The target was an ArsR/SmtB family transcription factor from Thalassospira.

Target sequence: MPYHSNPLDLAFHALSDPTRRAVVSRLANGEASVSDLAAPFNMALPSFTQHLKVLEECGLIASEKRGRSRWCQLVPERFNEAAVWMEAERRRWIERLDRLELHLDHKDEEDGRHEKSD

Starting binder sequence: SREALRRVVSFPDRIMDAFKKAERLDPELQRVARAARETGSQALVDKAKAIIHEIKATLNAVPYPQ

Predicted complex (target, then binder):
């Protein structure tokens, strides 16, 4: 299957884009209005707000209206959850590689002819 | 806690790049490892191990936030 956990897949997708990573980096320093977040980018506001929508739909940021402005902040708990999931994936990679290396070193092929299918 | 938040925020970006590299190398690793098991070639064993070590080094270069 090409996907791991759905929350992890959503976070990976949301953070694969450099604009969205820059927004997250800025919000790590504190909340900001949509117009403040958009200011450094050369794109139309509707295009920029689509990026915020992706981040908000996966739960990495939250927003609220304050008068005529919309303000965004990080959801720190969601980032901690993503880190836990990513670390679990790293460990799964390492464990699989360790098992493969052991098979290469120990030559279990004599008694494990059925293992050649893995 | 602001430094801790910055570390947690940056980790997905860094580890995702490491995962992409691991995924690029994995098909070659699997082909070489299969050939090593089928032929018993020490040269192919050594090549598979080199790829394993490169992937592990890439993944382990990214510190867990905390």
């Amino acid at each position: 299957m090409p996907y791991h956990s759905n929350p992890l897949d959503l976070a990976f997708h949301a953070l694969s884009d450099p604009t969205r990573r820059a927004v997250v980096s800025r919000l790590a320093n504190g909340e900001a209005s949509v117009s403040d977040l958009a200011a450094p980018f050369n794109m139309a506001l509707p295009s920029f707000t689509q990026h915020l929508k992706v981040l908000e739909e996966c739960g990495l940021i939250a927003s609220e209206k304050r008068g005529r402005s919309r303000w965004c902040q990080l959801v720190p708990e969601r980032f901690n959850e993503a880190a836990v999931w990513m670390e679990a994936e790293r460990r799964r990679w390492i464990e699989r590689l360790d098992r493969l290396e052991l098979h290469l070193d120990h030559k279990d092929e004599e008694d494990g002819r059925h293992e050649k299918s893995d | 806690s602001r430094e801790a938040l910055r570390r947690v925020v940056s980790f997905p970006d860094r580890i995702m790049d490491a995962f992409k590299k691991a995924e690029r190398l994995d098909p070659e690793l699997q082909r070489v490892a299969r050939a090593a098991r089928e032929t018993g070639s020490q040269a192919l064993v050594d090549k598979a191990k080199a790829i394993i070590h490169e992937i592990k080094a890439t993944l382990n270069a990214v510190p867990y936030p905390q």

All structures and effects on binding described here were computed, and none was measured by experiment.

Step 1 applied F11M/F19L/A22G to the binder's first helix. Phe11 had packed on the target's Ala83, Phe19 on its Phe12, Met86, Glu89, Arg90 and Trp93, and Ala22 on Trp93. The variant was predicted to bind worse than the starting design, which remained the template. Leu19 kept only Glu89 and Trp93, while Met11 and Gly22 grazed their former partners. Shrinking these side chains together probably loosened the nonpolar packing.

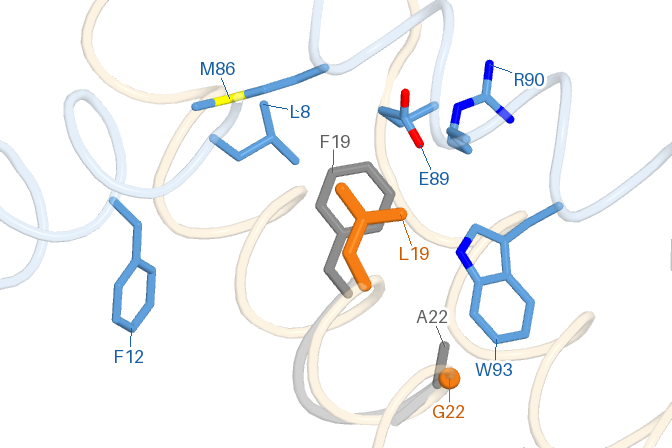
F19L and A22G near the target's Phe12, Met86 and Trp93, with old side chains gray, new ones orange and target residues blue. The close-ups each come from a single predicted structure, whose polar contacts are dashed; the text counts only contacts that most of the models share.

Step 2 tested L5E/F11A. The binder's Leu5 had rested on the target's Leu74 and Pro76, and Phe11 on Ala83. Our model estimated that the pair diminished binding. Neither new residue held a steady contact, and the binder's Arg6 lost its hydrogen bond to the target's Asn29. Glutamate likely suited the nonpolar patch poorly, and alanine may have been too short to reach.

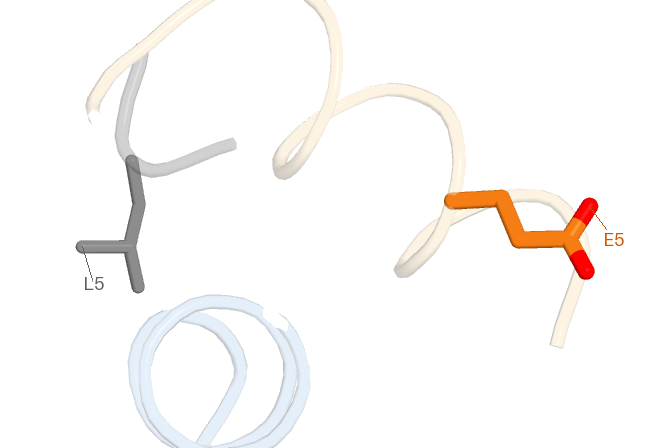
L5E, with the old binder laid onto the new pose and no target residue near enough to draw.

Step 3 introduced F11L/F19Y/R37A. Phe11 had touched the target's Ala83 and Phe19 the surface around Met86 and Trp93, whereas Arg37 had no steady partner. Predicted binding deteriorated. Leu11 shifted to Met86, and Ala37 brushed the target's Lys107. Tyr19 hydrogen-bonded to the Met86 backbone and kept Glu89 and Trp93, but left Phe12 and Arg90. Accommodating the hydroxyl may have cost more packing than the bond repaid.

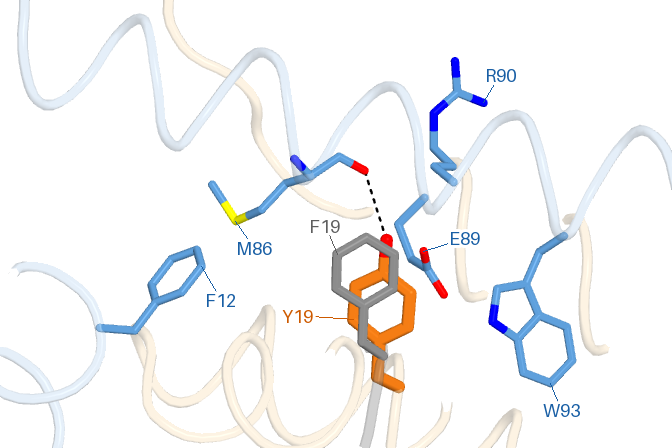
F19Y with the target's Phe12, Met86, Glu89, Arg90 and Trp93.

Step 4 combined M16L/K49N/N60E. Met16 had packed on the target's Phe12 and Leu15. In the binder's second helix, Lys49 had formed a salt bridge with Asp105, and Asn60 had skimmed Arg90 and Ile94. Set against the template, the variant was an equivalent binder in the model and was not adopted. Leu16 lay on Phe12 and Met86, Asn49 hydrogen-bonded to Asp105, and Glu60 packed on Ile94. Comparable contacts seemed to have replaced those lost.

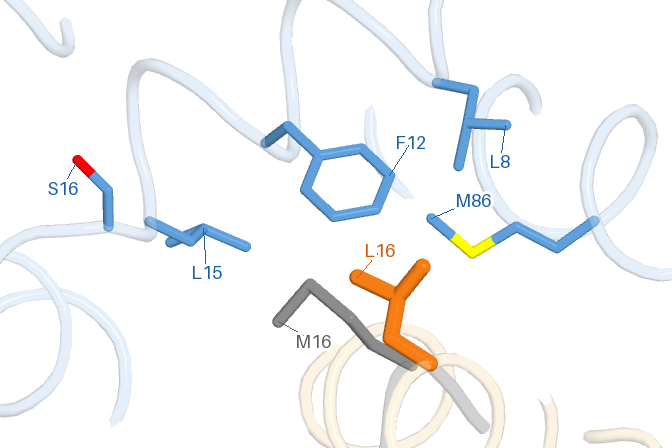
M16L with the target's Phe12, Leu15 and Met86.

Step 5 made the swaps F11L/D13Q/K56Y. Phe11 had contacted the target's Ala83, and Asp13 had formed a salt bridge with Arg21. Lys56 had lain across Ile94 and Leu97 while pairing with Asp98 and Glu101. The computed effect on binding was a reduction. Leu11 and Gln13 hardly met the target, and Tyr56 retained only Ile94. Giving up salt bridges without new packing at these positions was a plausible cause.

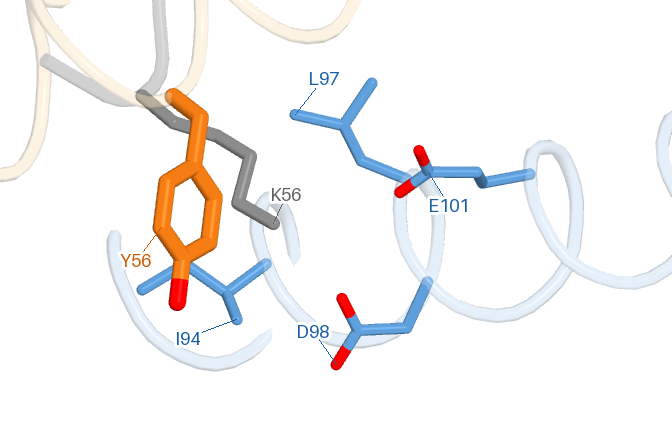
K56Y with the target's Ile94, Leu97, Asp98 and Glu101.

Step 6 tested L29Y/G40E/L59T. Leu29 had packed on the target's Leu100, and the loop residue Gly40 had no stable contact. Leu59 had packed on Arg90, Trp93 and Ile94, with a backbone hydrogen bond to Arg90. The verdict was greatly reduced predicted binding. No reliable pose emerged, so contacts could not explain the result. Threonine is smaller, more polar and less helix-favoring than leucine, but any of the swaps could have been responsible.

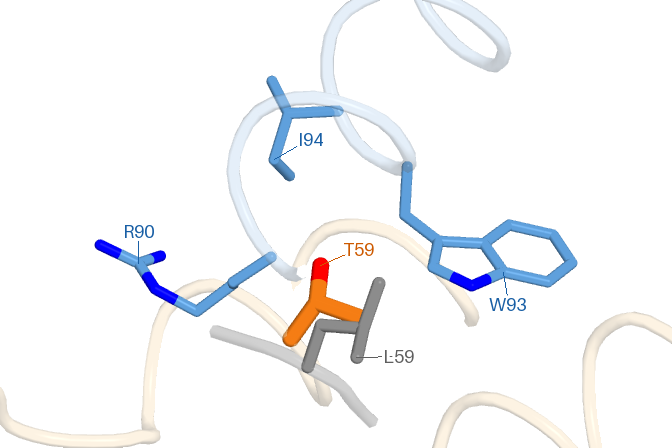
L59T with the target's Arg90, Trp93 and Ile94.

Step 7 introduced M16G/F19D. Met16 had covered the target's Phe12 and Leu15, and Phe19 the adjoining surface that included Met86, Glu89 and Trp93. The variant was predicted to bind far worse. Gly16 made no lasting contact, and Asp19 only grazed Trp93. The swaps probably stripped nonpolar cover from the middle of the interface while bringing a negative charge near Glu89; glycine may also have weakened the helix.

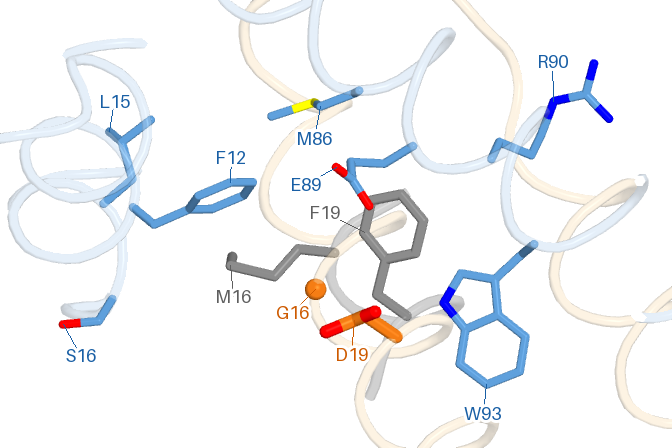
F19D and M16G with the target's Phe12, Leu15, Met86, Glu89 and Trp93.

Step 8 applied L5M/P12A/I15L. Leu5 had touched the target's Leu74 and Pro76, Pro12 its Leu15 and Met86, and Ile15 its Met86 and Arg90. Our model estimated that the swaps greatly boosted binding, and the variant became the template. Met5 additionally reached Phe79, Ala12 kept Met86, and the binder's Leu15 retained the contacts of isoleucine. The binder's Asp17 also gained a salt bridge to the target's Arg21. Methionine's reach and a more regular helix without proline may both have helped, although no swap was isolated.

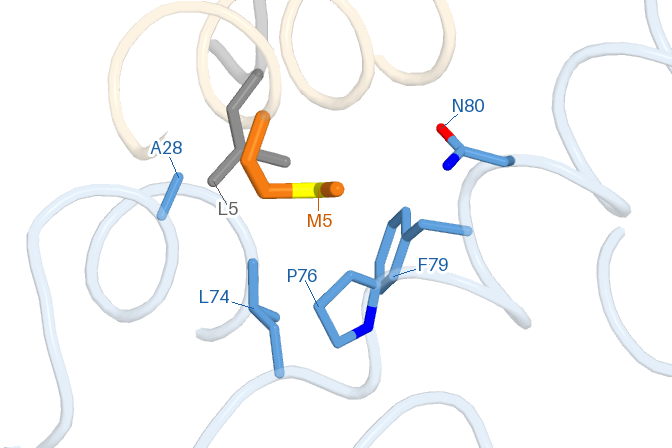
L5M with the target's Leu74, Pro76 and Phe79.

Step 9 tested A12I/D13F. Ala12 had packed on the target's Met86, and Asp13 had been paired with Arg21. Predicted binding improved, and this variant became the template. Ile12 spanned the target's Phe79, Ala83 and Met86, while Phe13 lay against its Leu15, Arg21 and Val24. Both Asp13's and Asp17's salt bridges were gone, suggesting that broader nonpolar packing outweighed charge pairing here.

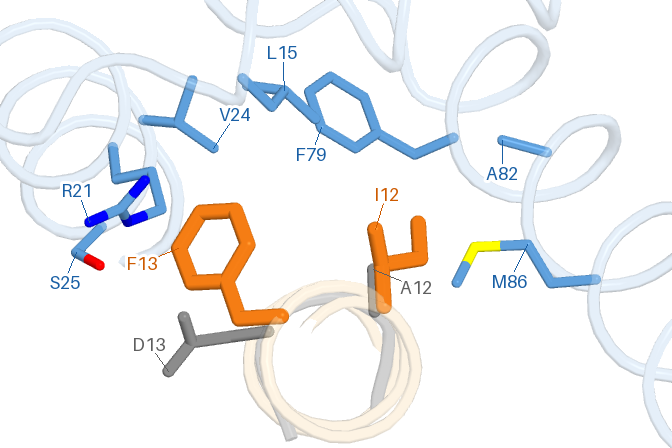
A12I and D13F with the target's Leu15, Arg21, Val24, Phe79 and Met86.

Step 10 combined R24E/R37E/K49R. Arg24 had no steady partner, Arg37 had brushed the target's His103 and Lys107, and Lys49 had packed on Glu101 and paired with Asp105. Compared with the template, the variant was an equivalent binder by prediction and was set aside. Glu24 stayed unengaged, Glu37 hydrogen-bonded to His103, and Arg49 preserved the Asp105 salt bridge. These peripheral polar positions appeared permissive.

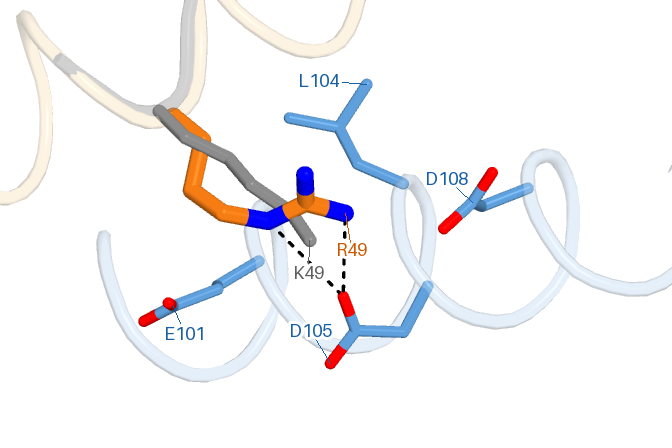
K49R with the target's Glu101, Leu104 and Asp105.

Step 11 introduced V9F/L15I. The binder's Val9 had packed on the target's Val24 and Phe79, and its Leu15 on Met86 and Arg90. The modelled effect was a reduction in binding. Ile15 kept the same partners, and Phe9 added the target's Ser25, Ala28 and Leu74, but the binder's Phe13 lost Val24. The larger ring may have crowded its neighbor despite touching more of the target.

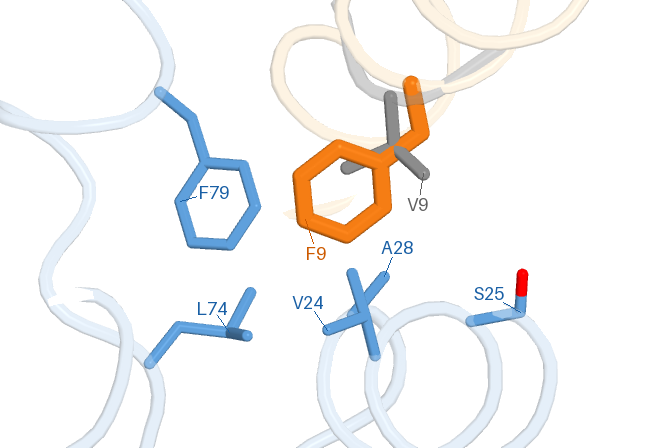
V9F with the target's Val24, Ser25, Ala28, Leu74 and Phe79.

Step 12 made the swaps R6E/L15I/L59F. Arg6 had packed on the target's Ala28 and hydrogen-bonded to Asn29. The binder's Leu15 had touched Met86 and Arg90, and Leu59 had engaged Arg90, Trp93 and Ile94. The computed verdict was essentially unchanged binding, so the template stood. Glu6 kept only Ala28, whereas Ile15 and Phe59 preserved their predecessors' contacts. Position 59 apparently accepted another large hydrophobe, and the tolerance of L15I here pointed to V9F as the likelier liability in step 11.

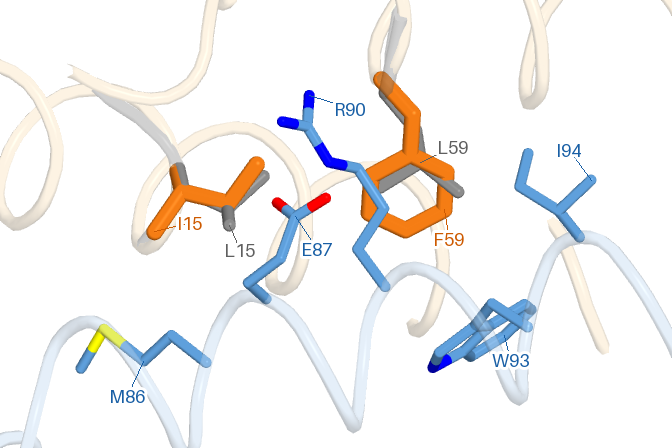
L59F and L15I with the target's Met86, Arg90, Trp93 and Ile94.

Step 13 tested F13Y/S41Y. Phe13 had packed on the target's Leu15, Arg21 and Val24, and the loop residue Ser41 had no regular contact. The variant was predicted to bind about as well and was not retained. Tyr13 kept that packing and hydrogen-bonded to the Arg21 backbone, while Tyr41 just reached the target's Lys116. The new bond may merely have offset the cost of removing water from the hydroxyl.

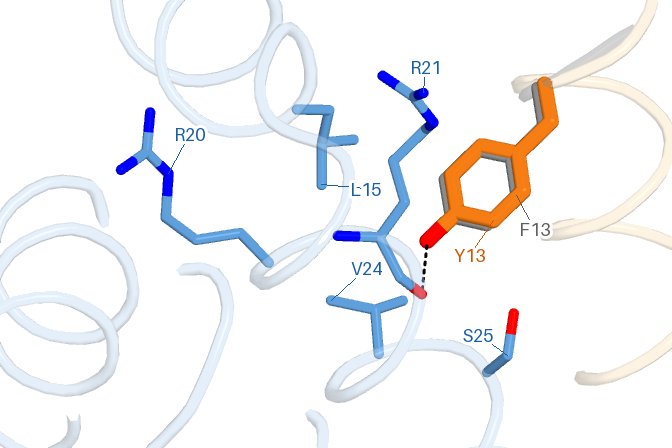
F13Y with the target's Leu15, Arg21 and Val24.

Step 14 applied R6Q/F13Y/L29I. Arg6 had contacted the target's Ala28 and Asn29, Phe13 the patch around Arg21, and Leu29 the target's Leu100. Our model estimated that binding changed little, and the template was kept. Gln6 and Ile29 reproduced the old contacts, and Tyr13 again bonded to the Arg21 backbone. Some packing elsewhere lapsed, including the binder's Ile55 on Trp93, but the swaps were probably conservative enough to preserve the overall fit.

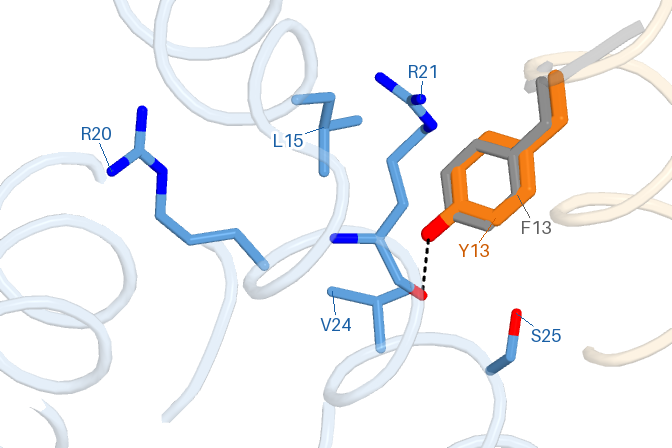
F13Y with the target's Leu15, Arg20, Arg21, Val24 and Ser25.

Step 15 introduced R2G/D26N. Arg2 had packed on the target's Asn29 and hydrogen-bonded to its backbone, and Asp26 had rested on Trp93 and paired with Arg96. Predicted binding held steady, leaving the template in place. Gly2 only skimmed the target's Ala28, and Asn26 kept Trp93 without the salt bridge. The lost polar contacts likely contributed little, though new packing of the binder's Glu23 on Trp93 may have compensated.

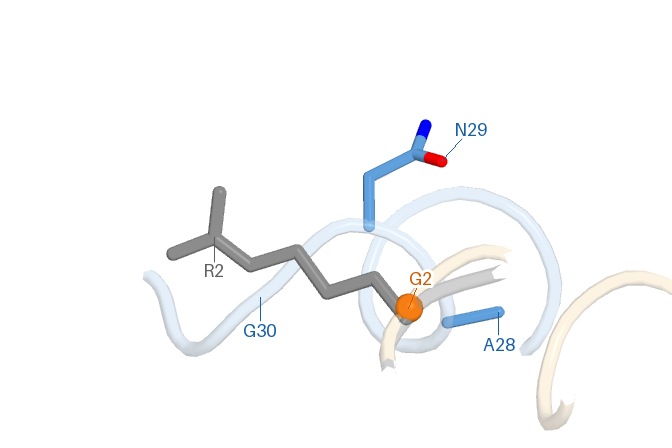
R2G with the target's Ala28, Asn29 and Gly30.

Step 16 combined I12V/F13L/F19V. Ile12 had packed on the target's Phe79, Ala83 and Met86, Phe13 on its Leu15, Arg21 and Val24, and Phe19 on Met86, Glu89, Arg90 and Trp93. Relative to the template, the variant was an equivalent binder in the model and was not carried forward. Val12 touched Ala82 and Ala83, Leu13 kept the same partners, and Val19 retained Met86 and Glu89. The contacts did not explain why reduced packing cost so little, although all these positions stayed nonpolar.

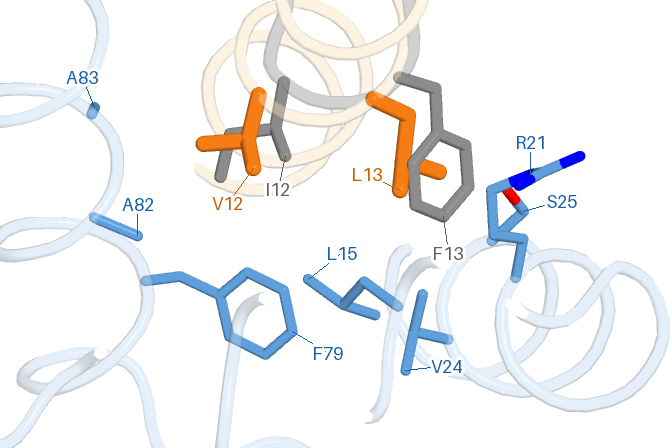
I12V and F13L with the target's Leu15, Arg21, Val24, Ala82 and Ala83.

The best design was the template from step 9, which carried L5M/P12I/D13F/I15L. It had a confidently modelled interface and was predicted to bind far better than the starting design.

Final binder sequence: SREAMRRVVSFIFRLMDAFKKAERLDPELQRVARAARETGSQALVDKAKAIIHEIKATLNAVPYPQ

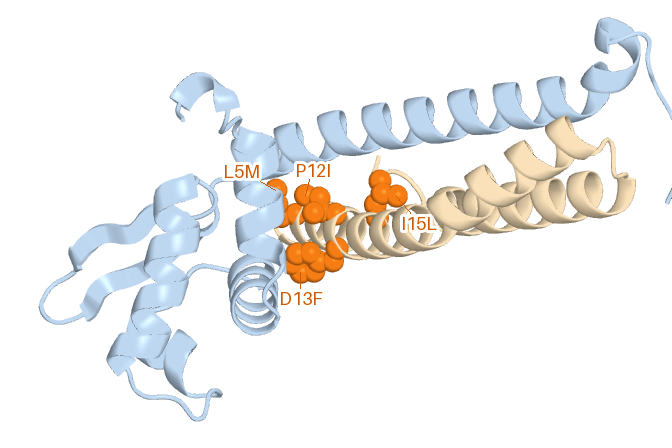
The whole final complex, with the target pale blue, the binder pale orange and side chains that differ from the start as orange spheres.

Overall, the predictions favored a long nonpolar face on the binder's first helix. Met5, Val9 and Ile12 gathered around the target's Phe79, a hydrophobe at binder position 13 covered the target's Leu15, Arg21 and Val24, and the binder's Leu15, Met16 and Phe19 surrounded Met86. Phenylalanine, tyrosine and leucine all served at position 13, and valine was tolerated at 19 in the improved template. Every variant that replaced the binder's Phe11 had weaker predicted binding, although each carried other swaps.

On the second helix, the favored design laid Ile52, Ile55 and Leu59 along the target's surface from Arg90 to Leu100, with phenylalanine also accepted at 59. Lys56 and Lys49 complemented the target's Asp98 and Asp105, while polar swaps at binder positions 2, 6, 26, 37 and 49 made little computed difference.

With the caveat that swaps were always tested in groups, the predictions argued against acidic residues at binder positions 5 and 19, glycine at 16, a bulky ring at 9 and tyrosine at 56, as well as the L29Y/G40E/L59T combination. They favored a proline-free helix at position 12 and well-fitted nonpolar packing over additional hydrogen bonds.